Biochemist: The target is a DUF4258 domain-containing protein: MNFEIIGKTEQIEVIASGKSIHDLRRLEKQYGQGKWRKLKGIALVRLTNGRIRRAELHWYEAHGMGKKEIKRKRYLD

The starting antibody Fv, numbered sequentially along each chain (H: heavy, L: light, target residues unprefixed), is: VH: EVQLVESGGGLVQPGGSLRLSCAASGYSISDSYVHWVRQAPGKGLEWIGGIDPFLNITIFSPKFKGRFTISADTSKNTAYLQMNSLRAEDTAVYYCARSNLMGVFAYWGQGTLVTVSS VL: DIQMTQSPSSLSASVGDRVTITCRASSSVSDDSLHWYQQKPGKAPKLLIYSDTRLQSGVPSRFSGSRSGTDFTLTISSLQPEDFATYYCQQDEFLKLLYTFGQGTKVEIK

The two are predicted to dock like this:
Amino acid sequence: MNFEIIGKTEQIEVIASGKSIHDLRRLEKQYGQGKWRKLKGIALVRLTNGRIRRAELHWYEAHGMGKKEIKRKRYLD
Amino acid sequence: EVQLVESGGGLVQPGGSLRLSCAASGYSISDSYVHWVRQAPGKGLEWIGGIDPFLNITIFSPKFKGRFTISADTSKNTAYLQMNSLRAEDTAVYYCARSNLMGVFAYWGQGTLVTVSS
Amino acid sequence: DIQMTQSPSSLSASVGDRVTITCRASSSVSDDSLHWYQQKPGKAPKLLIYSDTRLQSGVPSRFSGSRSGTDFTLTISSLQPEDFATYYCQQDEFLKLLYTFGQGTKVEIK
Repeated sequence: MNFEIIGKTEQIEVIASGKSIHDLRRLEKQYGQGKWRKLKGIALVRLTNGRIRRAELHWYEAHGMGKKEIKRKRYLD
Repeated sequence: EVQLVESGGGLVQPGGSLRLSCAASGYSISDSYVHWVRQAPGKGLEWIGGIDPFLNITIFSPKFKGRFTISADTSKNTAYLQMNSLRAEDTAVYYCARSNLMGVFAYWGQGTLVTVSS
Repeated sequence: DIQMTQSPSSLSASVGDRVTITCRASSSVSDDSLHWYQQKPGKAPKLLIYSDTRLQSGVPSRFSGSRSGTDFTLTISSLQPEDFATYYCQQDEFLKLLYTFGQGTKVEIK
């Protein structure tokens, strides 16, 4: 990850789960069998240039395990 | 290999505060939720809440929002339960637990007793 | 949020009896989201059944789980002396990041 998450991640929502995850088979091969979900949330992030931005993050997890492929989907500030 | 050890329990007066610790070994707490579950004497299990230490996401049972907070220090591989404004009904054994990929509590600590009494 | 109601609260049974414990969800529950634990006095809970019906490794085959709608059942086909314990269901609310225990069922051996 080329950014740092600062403070709490909030407004947590499940946006895809199980079979509705397009890449489910790849996730299971790479990270293991489990009850995988794609989630989104909002956090402050510190960029490599030191700026702090409010961003929507997306990631995959299975009950808190994984936190894989965290992406800044968009900035909100 | 995975172990969870609670500490910090003891006797505290009503209105007091106490911080419990859950020291993990055999894995990084950044890899999963750490949960807190309590059990009053002779009563059932109650899920209090949990934390994802990596994303700093805290989740709580609706019953426990307010007086309790959950935090973690990943450099010490330890999660914490901060309890404030304690009452007699908060007397319980407090467990920490780790959930697995299937949403079960697969690993439990031994528990630490908190007694709230004058 | 989903509430889990166990019945009965307690029971007494003899070695060899078939024991059935029910856990009812207050609303619809995702597949594979209900788990069963055994707790003996002075010890942390131990997983028995996960994902509604799956037997945890090392757990005797006399334990089984089943589901019908919002009703979940733990069955001990032939009660043994070591099965004296309290049993809890736990729902993981897969889509809501919440976890809920039933209130428990104490099994006493006559």

Structural biologist: All structures and binding outcomes here are computed predictions, not measurements.

Biochemist: Does binding rise after H:D31S + H:G103R?

Structural biologist: No, predicted binding falls. H:Asp31 only grazes the loop from Gly64 to Lys67, and H:Gly103 grazes His63. Arginine might crowd that spot, but the variant has no reliable pose to show it. The starting sequence remains the working design.

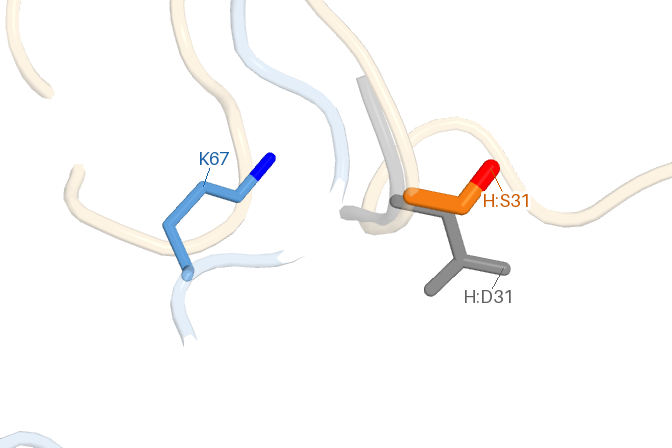
H:D31S overlaid on the earlier pose near Lys67, with the old side chain gray, the new one orange and target residues blue. Throughout, dashed lines are the polar contacts of just the one model drawn; the text follows the consensus of the predictions, so the two can differ.

Biochemist: I only have budget for variants that improve binding. Does H:L55M + L:F94T qualify?

Structural biologist: It doesn't; predicted binding goes down. H:Leu55 rests against Trp59 and Lys67, while L:Phe94 covers Ser17, Lys35, Trp36 and Arg37. Threonine probably cannot replace that broad ring, though the variant's placement is uncertain and either substitution could be responsible.

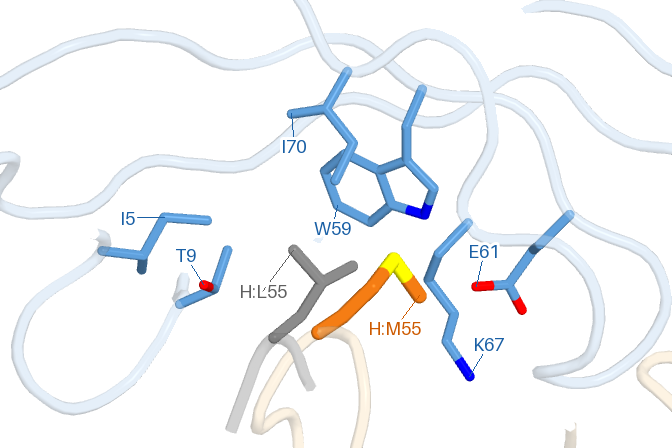
H:L55M overlaid on the earlier pose near Trp59 and Lys67.

Biochemist: Would H:L55F + L:V29S tighten or loosen the grip on the target?

Structural biologist: Tighten it, in the prediction, and both carry forward. H:Phe55 keeps leucine's contacts and adds packing against Ile5, Thr9 and Ile70, suggesting the ring fills this largely hydrophobic patch better. Neither residue at L:29 touches the target steadily, yet L:Asp31 replaces L:Asp32 in bonding to Lys35, L:Leu95 reaches Val14, and L:Asp92 loses its Lys35 salt bridge. The credit cannot be divided.

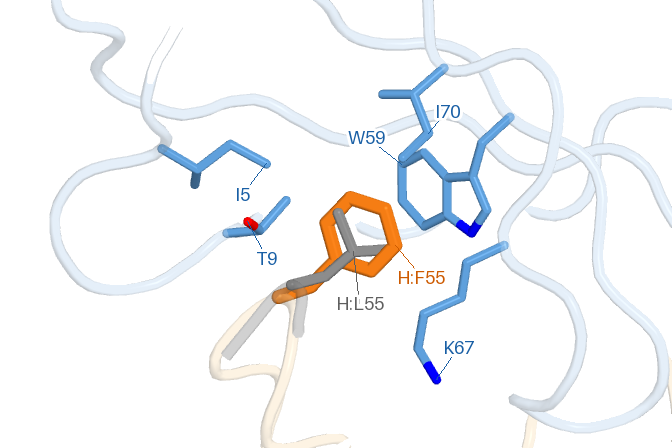
H:L55F among Ile5, Thr9, Trp59, Lys67 and Ile70.

Biochemist: Does binding rise after H:S99K + L:S33K?

Structural biologist: No, it is predicted to fall sharply. H:Ser99 skims His63 and Met65, and L:Ser33 hydrogen-bonds to Lys35. No dependable pose emerges, but a lysine beside Lys35 plausibly brings charge repulsion.

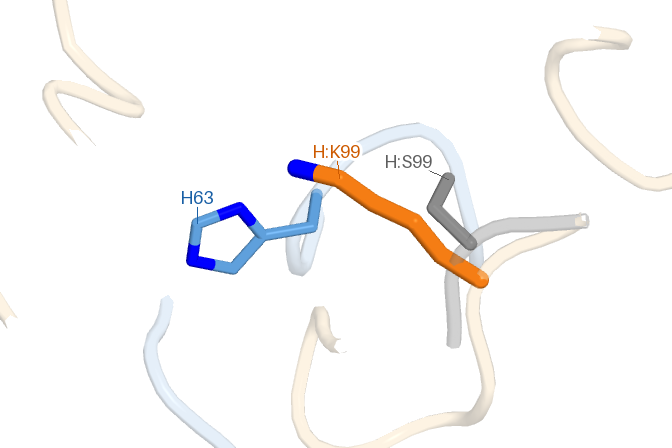
H:S99K overlaid on the earlier pose beside His63.

Biochemist: Does H:F55H earn a place in my budget?

Structural biologist: It doesn't; computed binding goes down. Histidine still meets Trp59, Lys67 and Ile70, but loses the packing on Ile5 and Thr9 and some backbone bonding to Thr9. A smaller, more polar ring seems less suited to this patch.

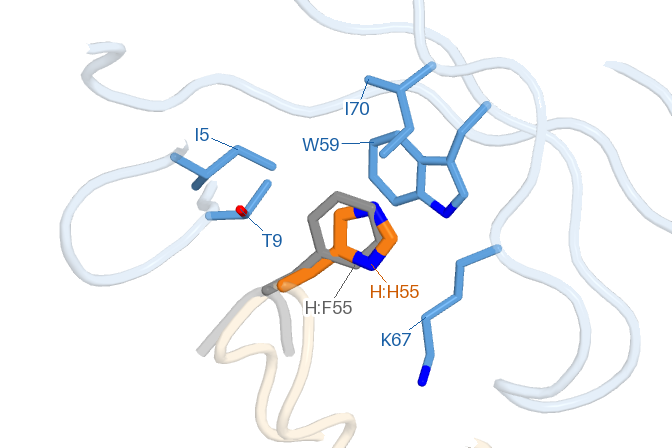
H:F55H near Ile5, Thr9 and Trp59.

Biochemist: Would L:L97I tighten or loosen the grip?

Structural biologist: Loosen it, as modelled. The side chain stays against Arg37 and trades Leu39 for Val14. That exchange doesn't obviously explain the loss.

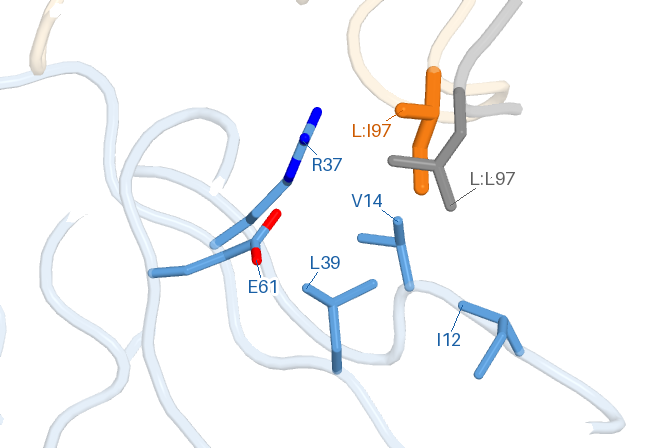
L:L97I near Val14, Arg37 and Leu39.

Biochemist: Tell me whether binding rises after H:L101R + H:G103V.

Structural biologist: Yes, predicted binding rises, and this becomes the working design. H:Arg101 keeps leucine's packing on Ala62 and Met65, adding Gln33 and a backbone-to-backbone hydrogen bond with Lys35. Its long aliphatic stem can presumably pack as leucine does. H:Val103, like glycine, hardly reaches His63, but H:Ser99 now packs there and L:Asp92 hydrogen-bonds to it, while L:Ser33 loses its bond to Lys35. Neither substitution is tested alone.

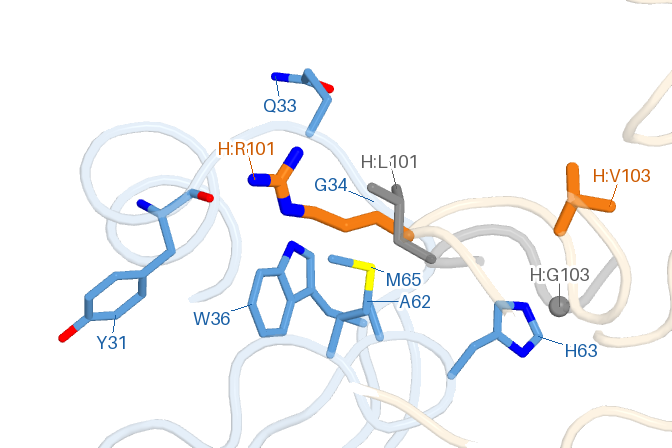
H:L101R + H:G103V near Gln33, Ala62, His63 and Met65.

Biochemist: Does H:S99D + H:R101K qualify as an improvement?

Structural biologist: It doesn't; predicted binding drops steeply. H:Asp99 gains a hydrogen bond to His63, but H:Lys101 loses Gln33 and Ala62, and its backbone pairs with His63 instead of Lys35. Contacts in the first heavy-chain loop rearrange too. Keeping the positive charge at H:101 is apparently not enough in this pairing.

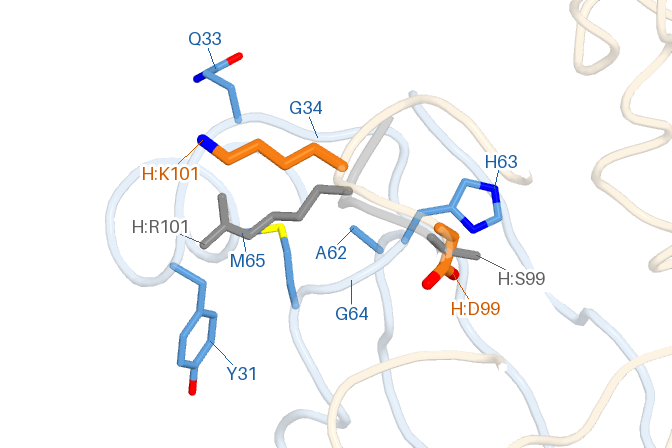
H:S99D + H:R101K near Gln33, Ala62, His63 and Met65.

Biochemist: Would L:D92S tighten or loosen the hold?

Structural biologist: Loosen it greatly, by prediction. L:Asp92 hydrogen-bonds to His63, and serine is shorter and uncharged. The carboxylate seems important, although the variant cannot be placed with confidence.

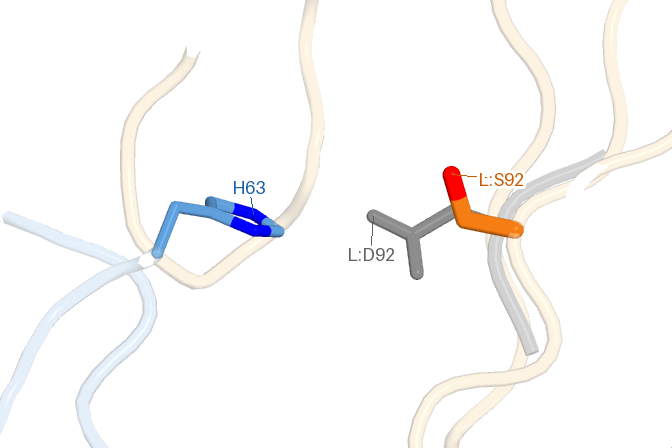
L:D92S overlaid on the earlier pose beside His63.

Biochemist: Does binding rise with H:S30L + L:L97R?

Structural biologist: No, modelled binding falls a long way. H:Leu30 preserves the backbone bond to Lys67, and L:Arg97 still lies against Arg37, now pairing like charges. Repulsion may contribute. Elsewhere, H:Phe55 loses Ile70, H:Ile57 loses Trp59, and L:Asp31 loses its bond to Ser17.

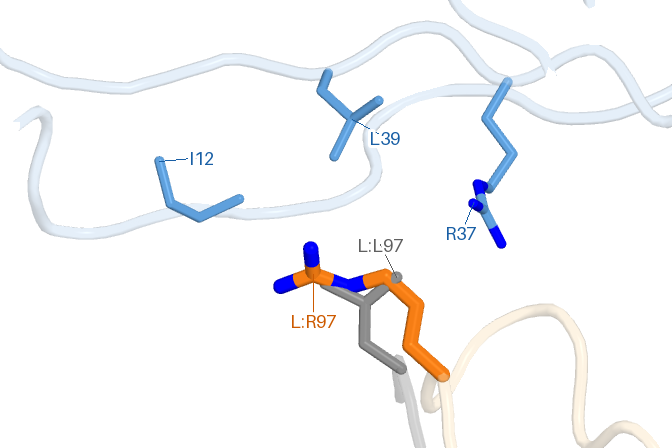
L:L97R near Ile12, Arg37 and Leu39.

Biochemist: Is H:S32L worth paying for?

Structural biologist: It isn't; expected binding goes down sharply. Serine nestles against Met65, whereas leucine merely brushes His63, Gly64 and Lys67. H:Tyr33 gains contact with Glu61, but H:Phe54 loses its packing on Ile5, as does H:Phe55 on Thr9. The extra bulk may shift the heavy chain's seating.

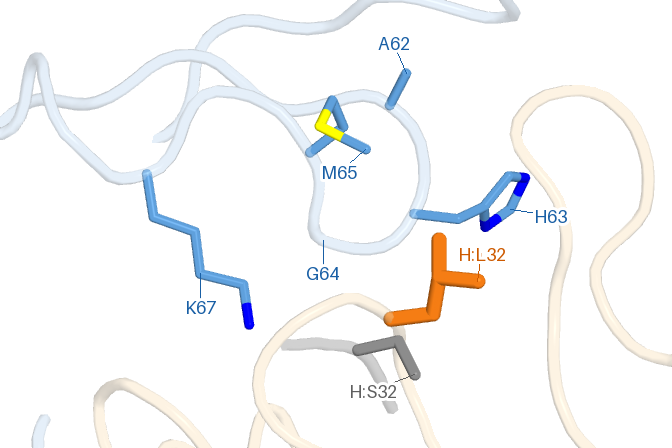
H:S32L near His63, Gly64, Met65 and Lys67.

Biochemist: Would H:R101G + L:Y99R tighten or loosen the grip?

Structural biologist: Loosen it substantially, in the prediction. Glycine has no side chain to lay against Gln33, Ala62 and Met65. L:Tyr99 lightly touches Arg37 and His63, so arginine there could meet repulsion. Without a trustworthy pose, both explanations are inferences.

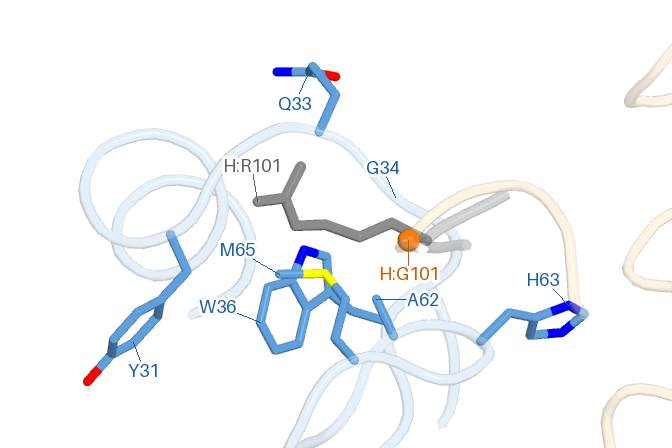
H:R101G near Gln33, Ala62 and Met65.

Biochemist: Does binding rise after H:S99L + H:R101T?

Structural biologist: No, computed binding falls. H:Leu99 packs against His63 as serine does. H:Thr101 keeps Met65 and the backbone bond with Lys35 but loses Gln33 and Ala62, as lysine does, hinting that arginine's reach matters. Both variants also alter H:99, however.

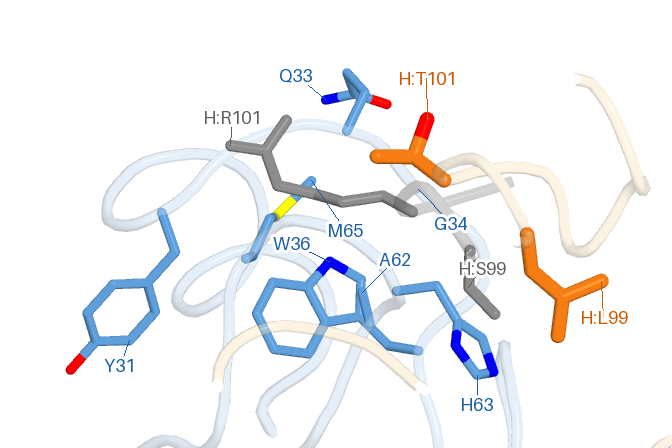
H:S99L + H:R101T near Gln33, Ala62, His63 and Met65.

Biochemist: Does H:V34T + L:S33D qualify for my budget?

Structural biologist: It qualifies; predicted binding goes up, and both join the working design. L:Ser33 only grazes Lys35, whereas aspartate packs against it and forms a salt bridge. Neither residue at H:34 makes steady contact, and the heavy chain sheds some packing on His63, Ile5 and Thr9. Charge pairing is a plausible cause, though it isn't isolated.

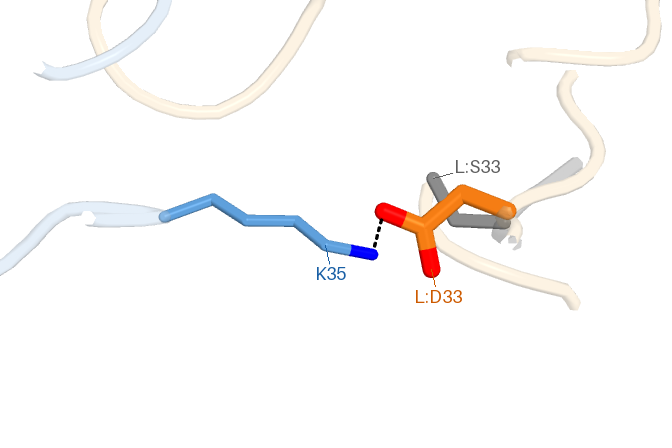
L:S33D beside Lys35.

Biochemist: Would H:F55Y tighten or loosen the grip?

Structural biologist: Loosen it, as modelled. Tyrosine retains phenylalanine's contacts with Ile5, Thr9, Trp59, Lys67 and Ile70, while H:Met102 loses a backbone bond to His63. The local contacts don't explain the decline; burying a hydroxyl may be costly.

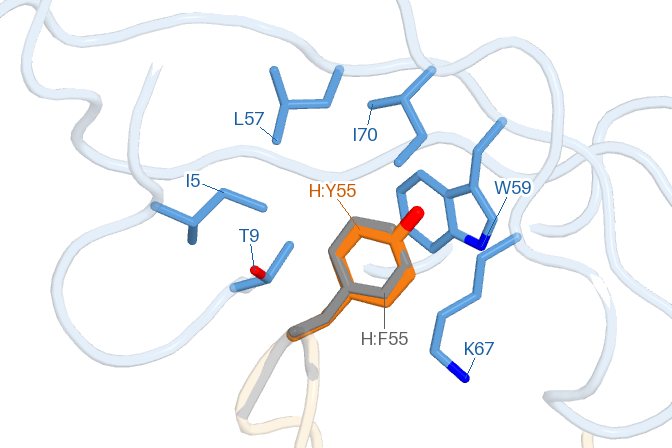
H:F55Y near Ile5, Leu57, Trp59 and Ile70.

Biochemist: Does binding rise after H:V104S + L:L97E?

Structural biologist: No, it is predicted to fall steeply. H:Val104 skims His63, and L:Leu97 now skims Ile12, Arg37 and Leu39. The variant has no convincing pose. Perhaps these sites need nonpolar side chains, despite the positive charge of Arg37.

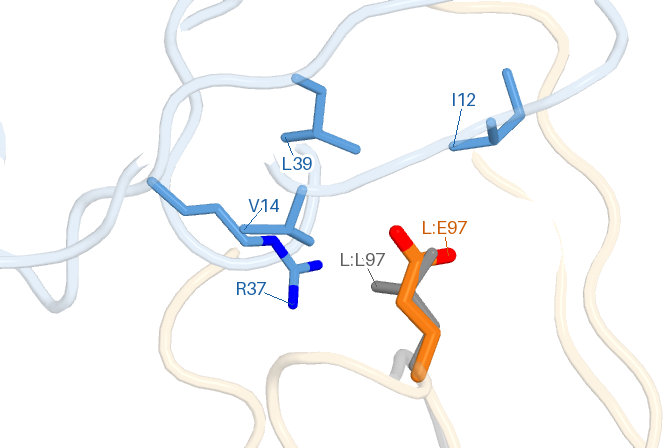
L:L97E overlaid on the earlier pose near Ile12, Arg37 and Leu39.

Biochemist: Does L:L95V qualify as an improvement?

Structural biologist: It qualifies; predicted binding goes up, and the substitution is kept. Both leucine and valine rest against Val14, so the contacts leave the gain unexplained. The shorter side chain may fit more comfortably.

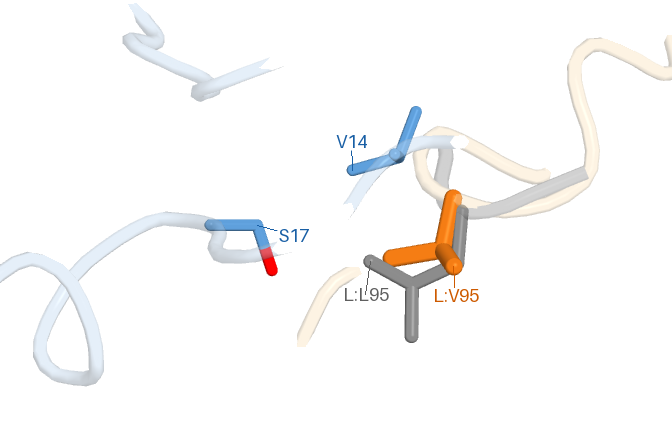
L:L95V near Val14 and Ser17.

Biochemist: Which design is best overall?

Structural biologist: The one combining H:V34T + H:L55F + H:L101R + H:G103V + L:V29S + L:S33D + L:L95V. Its interface is confidently modelled, and its predicted binding is far better than the starting design's.

Its sequence is: VH: EVQLVESGGGLVQPGGSLRLSCAASGYSISDSYTHWVRQAPGKGLEWIGGIDPFFNITIFSPKFKGRFTISADTSKNTAYLQMNSLRAEDTAVYYCARSNRMVVFAYWGQGTLVTVSS VL: DIQMTQSPSSLSASVGDRVTITCRASSSSSDDDLHWYQQKPGKAPKLLIYSDTRLQSGVPSRFSGSRSGTDFTLTISSLQPEDFATYYCQQDEFVKLLYTFGQGTKVEIK

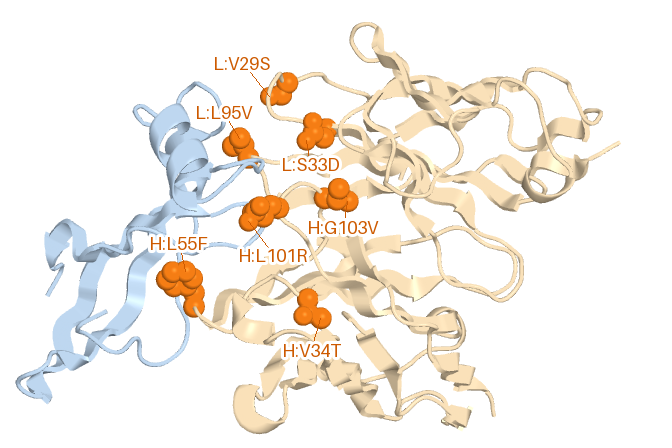
The final complex, with the target pale blue, the binder pale orange and side chains that differ from the start as orange spheres.

Biochemist: What does this target want from a binder?

Structural biologist: The predictions favor hydrophobic cover around Trp59 and Ile70 from H:Phe54, H:Phe55 and H:Ile57, with H:Asp52 pairing with Lys67 nearby. At H:55, phenylalanine outperforms the more polar histidine and tyrosine.

They also favor an acid at L:33 facing Lys35, aspartate at L:92 bonding to His63, and arginine at H:101 lying against Ala62 and Met65 while its backbone pairs with Lys35. The ring of L:Phe94 spans Lys35 to Arg37, compact valine suits L:95, and leucine remains the best choice tried at L:97.

They disfavor leucine's bulk at H:32 and removing the acid at L:92. Less certainly, since the evidence comes from paired substitutions, they argue against replacing the small H:Ser99 or placing positive side chains at L:33 and L:97, opposite Lys35 and Arg37.